Designing a minibinder for a Nudix hydrolase domain-containing protein

The target is a Nudix hydrolase domain-containing protein from Actinomycetes.

Target sequence: MHLIPVVYVVFRREDRILLQQRRGTGFMDGHWASGAAGHVEAGETVHQAACREAFEELGMSIEPDGLEPLAVLHRAPNRVDFFFQCTSWSGQPKLMEPDKAAELQWFDLKALPSPVVPHELHVLGQLCSGVPGIGSFGDFTPPAGLD

Starting binder sequence: SLTVPEQLRKLQEDGAHIRQDVAELAAEVPEVPPSELPDAAYDIDSLEKRIKRLMRQANRHPDNPQFQAQYRKLKQLQQKAARVRAHLERRQNQ

Co-folded model of the target and the binder:
């Protein structure tokens, strides 16, 4: 089993964040999710993948050094999620993949929609604390034969 | 800023990586625990997006036979990925 790295970009303007509502993907369809997200591809850094996903999904151009670290989640069973916050970009957000998302909207951090993808909601709660961290999400079962 | 030969080489390399990823996921799907089926669906959706992007890159050279050969290989891979997704959807409905 090998780990699958995934990037997430939380676009933020003051106390508002950009969310998209998932559709047609088979994962948490109907749930609200971060503005841009996707797998890191061969040959990419996590920053490069984040910029690529932002452009492909939303038409937004961001610079790698404009990505602020927000969290890293070791998500069961085999994902590593790299969350970035972004407050500076070029272009107007729009759904570039409308068959994969139903809506794109700005929400107040204190009035998030329901439902939100659970591991993403977990991280969004950390925006209020302002403490980036490495965490775990989901159920882990230790290998057999260990105390 | 890549030359046409460099673009072709990169397209061939990226296509080989994604072919391997699809093959690995296809081999895993029959044994995925039911609680992990939504994650597998996310993974195949990601692979489908990667395939579409490479197909667009191949189509930037519509009159070049080597790029069009890559396009046809990617289209066959797209069909394989669609069959993997259909298998996952059937399992999610059980």
């Amino acid at each position: 089993m090998h780990l699958i790295p995934v990037v997430y970009v939380v676009f933020r303007r003051e106390d508002r964040i950009l969310l998209q509502q998932r559709r047609g993907t088979g994962f948490m369809d109907g749930h609200w999710a971060s503005g841009a997200a996707g797998h890191v591809e061969a040959g990419e850094t996590v920053h490069q993948a984040a910029c690529r996903e932002a452009f492909e999904e939303l038409g937004m151009s961001i610079e790698p050094d404009g990505l602020e670290p927000l969290a890293v989640l070791h998500r069961a069973p085999n994902r590593v999620d790299f969350f970035f916050q972004c407050t500076s970009w070029s272009g107007q957000p729009k759904l570039m993949e409308p068959d994969k998302a139903a809506e794109l909207q700005w929400f107040d951090l204190k009035a998030l929609p329901s439902p939100v993808v659970p591991h993403e909601l977990h991280v969004l709660g950390q925006l209020c604390s302002g403490v980036p961290g490495i965490g775990s999400f989901g159920d882990f079962t230790p290998p057999a034969g260990l105390d | 800023s890549l030359t046409v030969p460099e673009q072709l080489r990169k397209l061939q390399e990226d296509g080989a990586h994604i072919r391997q990823d699809v093959a690995e996921l296809a081999a895993e799907v029959p044994e995925v625990p039911p609680s992990e089926l939504p994650d597998a669906a996310y993974d195949i959706d990601s692979l489908e997006k990667r395939i579409k992007r490479l197909m667009r890159q191949a189509n930037r050279h519509p009159d070049n036979p080597q790029f069009q050969a890559q396009y046809r290989k990617l289209k066959q891979l797209q069909q394989k990925a669609a069959r993997v997704r259909a298998h996952l959807e059937r399992r999610q409905n059980q």

Every structure and binding outcome here is a prediction from a modelled interface, not a measurement.

1. Is a binder with tyrosine in place of Leu47 expected to keep, gain or lose binding? It is predicted to gain a great deal. Leu47, on the binder's second helix, makes no lasting contact with the target, whereas tyrosine rests against the target's His39. The binder's Lys49 also adds a salt bridge to target Glu56 and packs against target Glu97. An aromatic ring plausibly offers the histidine a surface that leucine cannot. This variant becomes the template, the best design so far, on which the next round builds.

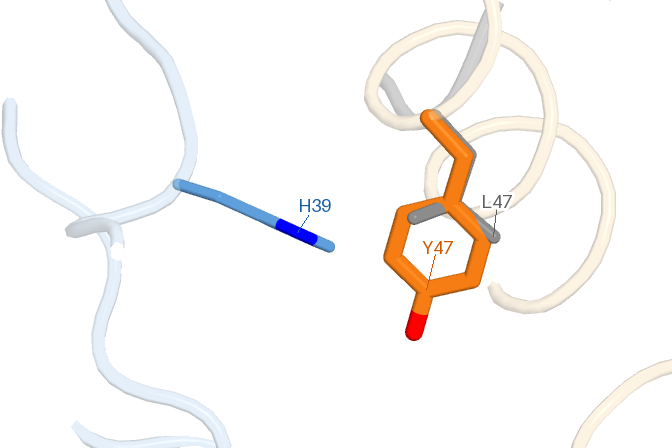
Tyrosine in place of Leu47 beside target His39, with the old side chain gray, the new one orange and the target's residues blue. Only one of the repeated predictions is pictured each time, with dashes for its possible hydrogen bonds; the text goes by what most predictions agree on, which may be fewer bonds.

2. Does glutamate in place of Ser46 make a stronger binder than the template, or a weaker one? A stronger one, by prediction. Serine, on the second helix, touches and hydrogen-bonds to target His39. Glutamate bonds to that residue's backbone and lies against both it and target Gly38. The fuller fit seems to outweigh two drawbacks: the new negative charge sits near target Glu53 and Glu57, and binder Lys49 loses its bridge to target Glu56. The mutation joins the template.

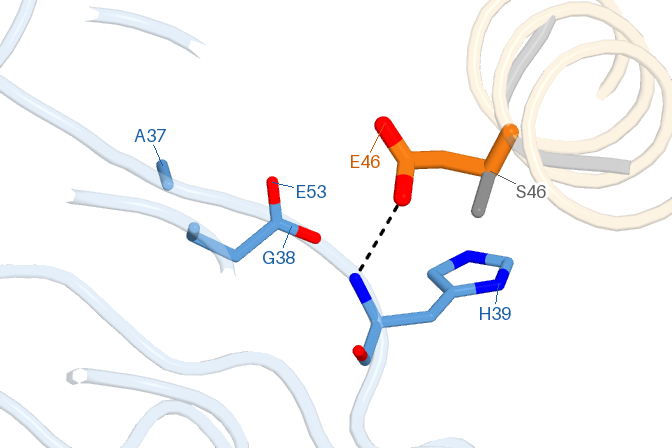
Glutamate in place of Ser46, with target Ala37, Gly38, His39 and Glu53.

3. Is a variant with leucine in place of Lys10, arginine in place of Glu24 and leucine in place of Asp43 worse at binding than the template? Yes, it is predicted to be far worse, with no reliable bound arrangement. On the template's first helix, Lys10 has no steady partner and Glu24 only grazes target His2. Asp43, on the second, hydrogen-bonds to target His39 and forms a salt bridge with target Arg79. Leucine can do neither, which makes that mutation the likeliest cause, though it is not tested alone. The template stands.

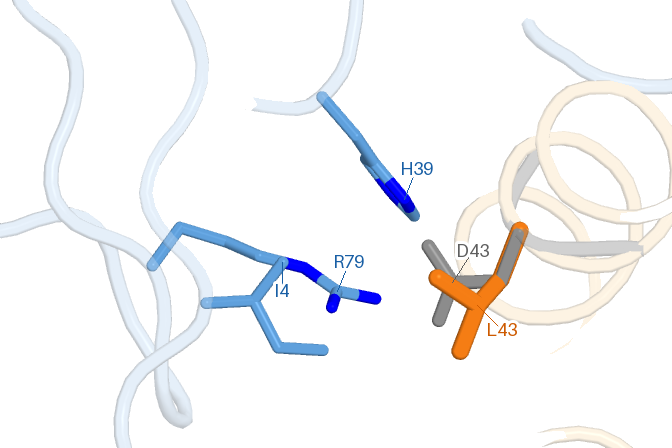
Leucine in place of Asp43, overlaid on the template's pose, with target Ile4, His39 and Arg79.

4. Would the binder bind better or worse with phenylalanine in place of Tyr42, glutamine in place of Glu46 and isoleucine in place of Leu88? Better, according to the prediction. Without its hydroxyl, the ring at position 42 on the second helix still meets target Phe27 and His39 but trades target Arg22 for the nonpolar Val6. Glutamine preserves glutamate's packing and backbone hydrogen bond while removing the charge near target Glu53 and Glu57. Position 88, on the third helix, has no steady target contact either way. Both interface mutations make chemical sense, but their effects cannot be separated. All three are carried forward.

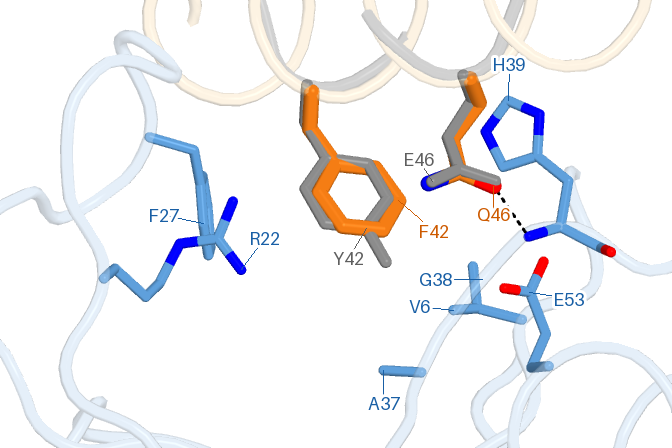
Phenylalanine in place of Tyr42 and glutamine in place of Glu46, with target Val6, Arg22, Phe27, Gly38, His39 and Glu53.

5. Is the combination of serine in place of Glu36, leucine in place of Asp43 and phenylalanine in place of Tyr47 affinity-enhancing, affinity-reducing or neutral? It is computed to be strongly affinity-reducing, and the binder cannot be placed with confidence. In the template's second helix, Glu36 leans on target Pro77, Asp43 holds target His39 and Arg79, and Tyr47 also meets His39. Leucine at position 43 is shared with round 3, which strengthens the suspicion against it without proving it. None of these mutations is kept.

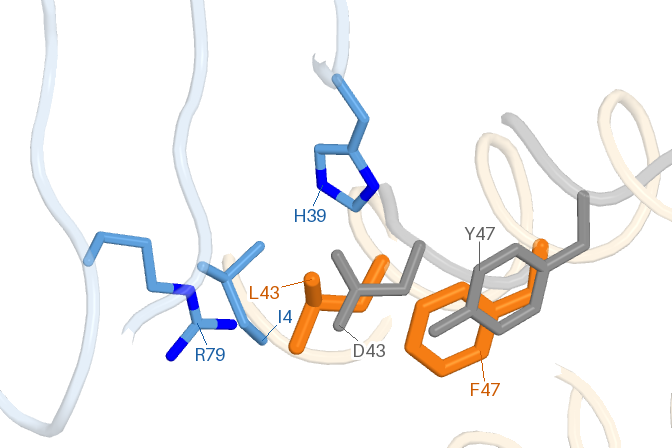
Leucine in place of Asp43 and phenylalanine in place of Tyr47, with target Ile4, His39 and Arg79.

6. Glutamine in place of Asp45, arginine in place of Tyr47 and arginine in place of Lys49: keep or toss? Toss, since predicted binding worsens sharply. Position 45 exchanges a salt bridge with target Lys100 for packing and a backbone hydrogen bond at target Thr25. Arg47 scarcely reaches target His39, and the binder's contacts with target Pro77 and Val6 disappear. Arg49 adds target Glu56 to lysine's partners, Glu53, Glu57 and Glu97, but the extra salt bridge apparently cannot offset the losses.

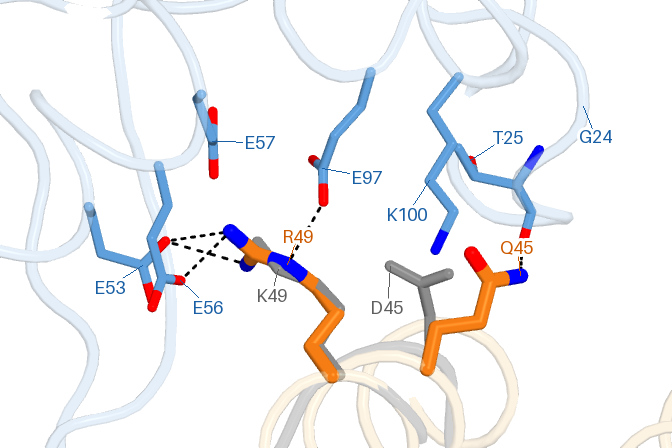
Arginine in place of Lys49 and glutamine in place of Asp45, with target Thr25, Glu53, Glu56, Glu57, Glu97 and Lys100.

7. With glutamate in place of Asp39, is the binder likely to keep, gain or lose binding? It is expected to keep about the same binding. Aspartate, on the second helix, pairs with target Arg75 and rests against target Arg79, while the longer glutamate forms salt bridges with both. Either acid seems to suit this positive patch, and the added bridge may be offset by the cost of ordering a more flexible side chain. The template retains aspartate.

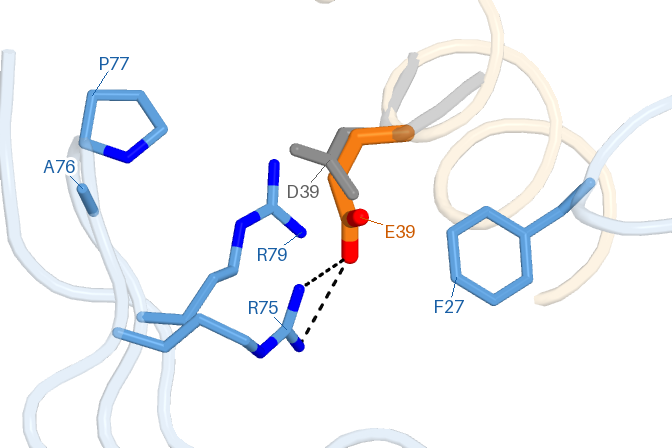
Glutamate in place of Asp39, with target Phe27, Arg75, Pro77 and Arg79.

8. Which better describes a variant with threonine in place of Gln46, asparagine in place of Arg53 and serine in place of Gln92: stronger than the template, or weaker? Far weaker in the prediction, which yields no trustworthy complex. In the template, Gln46 fits against target Gly38 and His39, Arg53 on the second helix bridges target Glu41 and Glu56, and Gln92 on the third bonds to the backbone of target Gly26. Each replacement is shorter and may fail to reach, but no single one can be blamed. The template is unchanged.

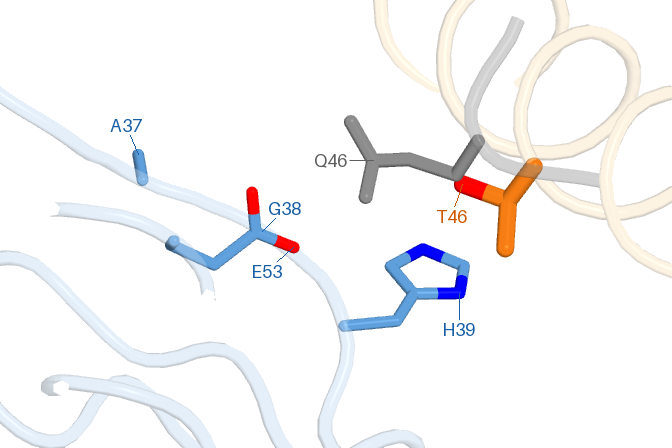
Threonine in place of Gln46, with target Ala37, Gly38, His39 and Glu53.

9. Is the binder worse with histidine in place of Arg53? Yes, its modelled binding is worse. Arginine forms salt bridges with target Glu41 and Glu56, despite the like charge of target Arg52 nearby. Histidine, shorter and mostly uncharged, merely brushes Glu56. Reach and positive charge both appear useful here, and arginine stays.

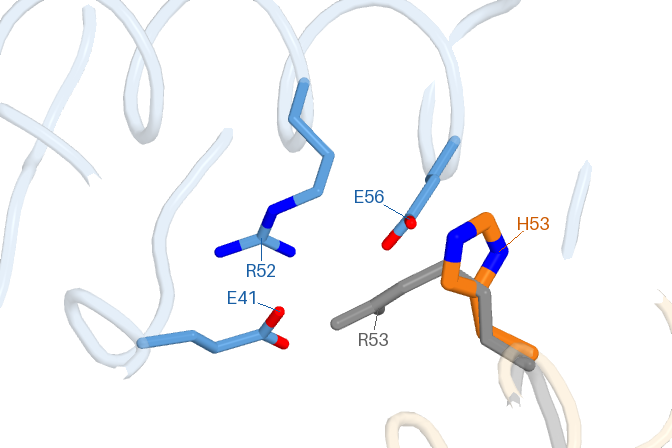
Histidine in place of Arg53, with target Glu41, Arg52 and Glu56.

10. Would binding be better or worse with proline in place of Phe42? Far worse, the prediction says, and no dependable binding pose emerges. The mutation removes the ring that lies against target Val6, Phe27 and His39. Proline also lacks the backbone hydrogen that a helix needs for its bonding, so it may distort the segment bearing most of the interface. Phenylalanine remains.

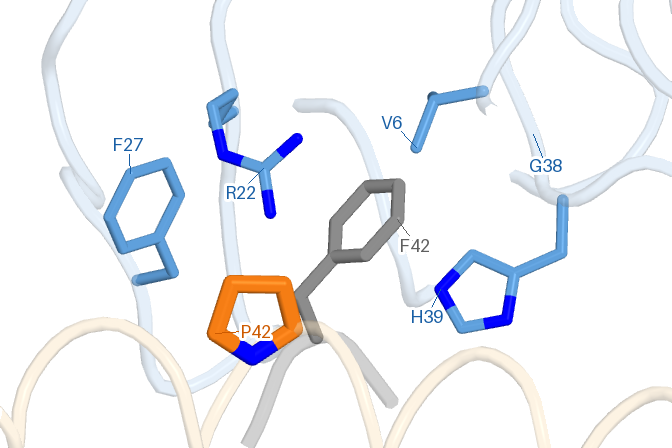
Proline in place of Phe42, with target Val6, Arg22, Phe27, Gly38 and His39.

11. How would you classify glutamine in place of Glu24: affinity-enhancing, affinity-reducing or neutral? Neutral, as computed. Both side chains only skim target His2 from the first helix, so the charge at this peripheral position probably matters little. The template keeps glutamate.

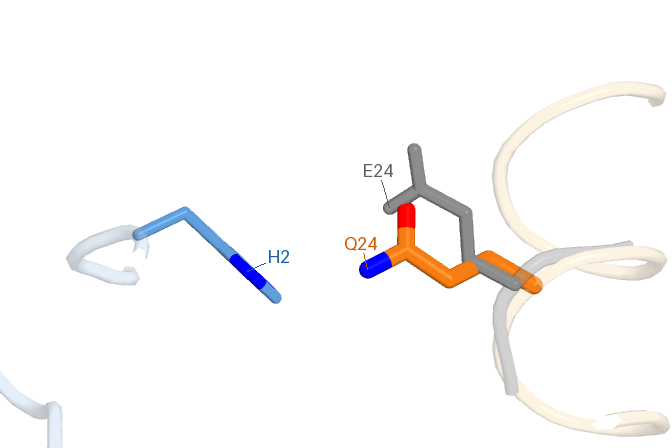
Glutamine in place of Glu24, with target His2.

12. Phenylalanine in place of Glu36, threonine in place of Asp39 and glutamate in place of Arg53: keep or toss? Toss, as predicted binding falls steeply and the binder's placement becomes uncertain. The mutations replace the side chain resting on target Pro77, remove the acid paired with target Arg75, and put a negative charge where arginine meets target Glu41 and Glu56. Round 9 suggests that losing Arg53 contributes, but the share of each mutation is unknown.

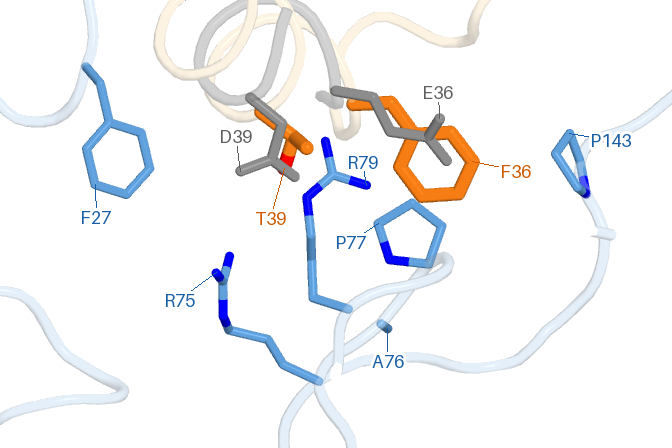
Threonine in place of Asp39 and phenylalanine in place of Glu36, with target Phe27, Arg75, Pro77 and Arg79.

13. Should we expect binding to hold, rise or fall with glutamine in place of Glu36, alanine in place of Asp39 and arginine in place of Lys49? It is predicted to fall. Gln36 hardly meets target Pro77, and Ala39 gives up the salt bridge to target Arg75, leaving only faint contact with target Phe27 and Arg79. Arg49 again adds a bridge to target Glu56, but here it also approaches the positive target Lys100. The looser hold around Arg75 and Pro77 may outweigh that gain. The template stays as it is.

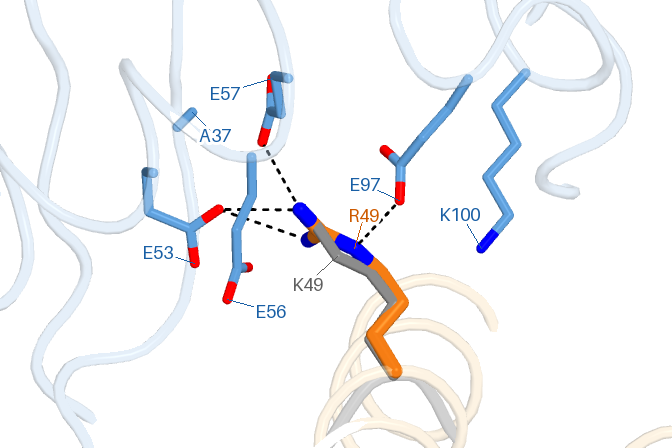
Arginine in place of Lys49, with target Glu53, Glu56, Glu57, Glu97 and Lys100.

14. Does tyrosine in place of Gln46 give a stronger binder or a weaker one? A much weaker one, as modelled. Tyrosine keeps the packing and backbone hydrogen bond at target His39 and adds hydrogen bonds to target Glu41 and Arg52, while losing contact with target Gly38. These contacts do not readily explain so large a drop, though the rigid ring may fit poorly where a slender chain lies comfortably. Glutamine is retained.

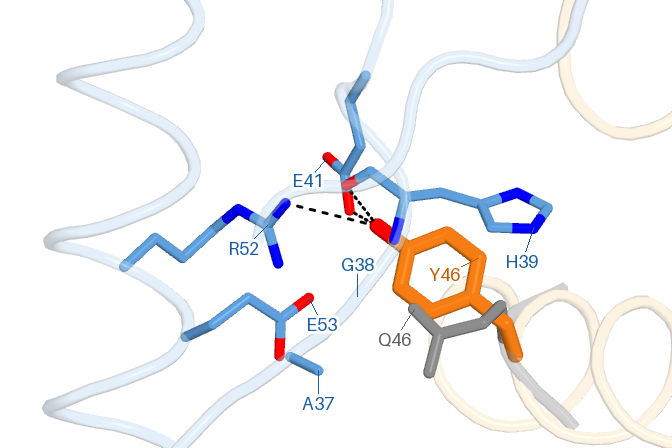
Tyrosine in place of Gln46, with target Gly38, His39, Glu41 and Arg52.

15. Is a variant with tyrosine in place of Ala41 worse at binding than the template? Yes, it is predicted to be worse. Alanine, on the second helix, sits against target Gly26, whereas tyrosine lies on target Thr25 and Phe27. Binder Phe42 loses Phe27 and meets target Gly38, binder Leu37 picks up Phe27, and binder Arg85 comes near the like-charged target Lys100. The added bulk seems to disturb the neighbouring fit, and alanine stays.

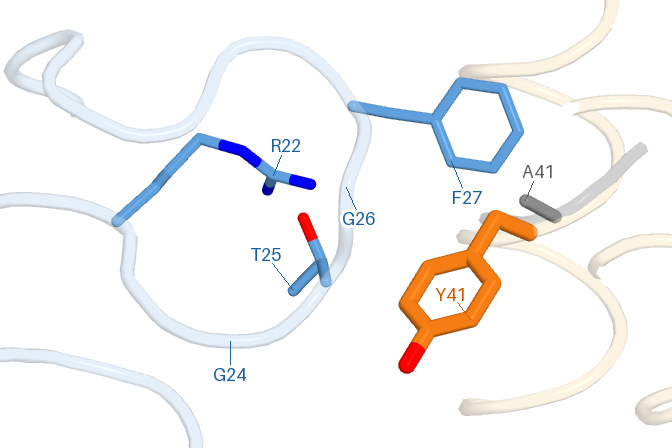
Tyrosine in place of Ala41, with target Arg22, Thr25, Gly26 and Phe27.

The best design overall is the template from round 4. It differs from the start by Phe42, Gln46, Tyr47 and Ile88, has a confidently modelled interface, and is predicted to bind far better.

Final binder sequence: SLTVPEQLRKLQEDGAHIRQDVAELAAEVPEVPPSELPDAAFDIDQYEKRIKRLMRQANRHPDNPQFQAQYRKLKQLQQKAARVRAHIERRQNQ

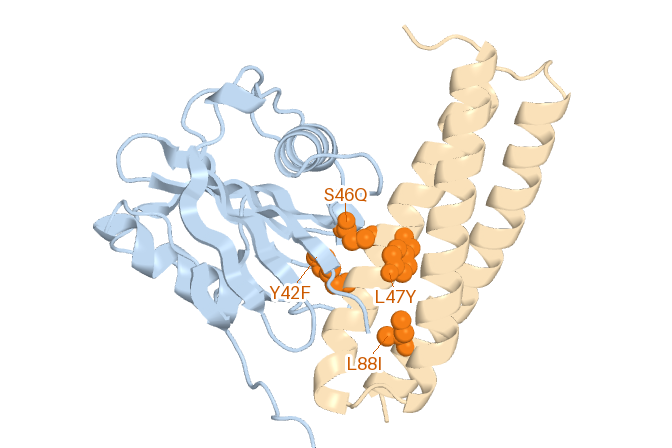
The whole final complex, with the target pale blue, the binder pale orange and the side chains that differ from the start shown as orange spheres.

For this target, the predictions favor a binder whose second helix surrounds target His39. That means phenylalanine at binder position 42, also reaching target Val6 and Phe27, aspartate at 43, also pairing with target Arg79, and tyrosine at 47. Position 46 does best with a long, unbranched polar side chain, such as glutamine, that covers target Gly38 and bonds to the His39 backbone.

Around this centre, the favored designs match the target's charges. Either acid at binder position 39 faces target Arg75, and Asp45 faces target Lys100. Binder Lys49 meets target Glu53, Glu57 and Glu97, while binder Arg50 and Arg53 meet target Glu41, with Arg53 also reaching target Glu56.

The predictions argue against a bulky tyrosine at 41 or 46, proline at 42 and the loss of Arg53. Less certainly, because these come only in combination, they argue against removing the acids at 39, 43 or 45. Extra hydrogen bonds or salt bridges are no assurance of better predicted binding when they come at the expense of the existing fit.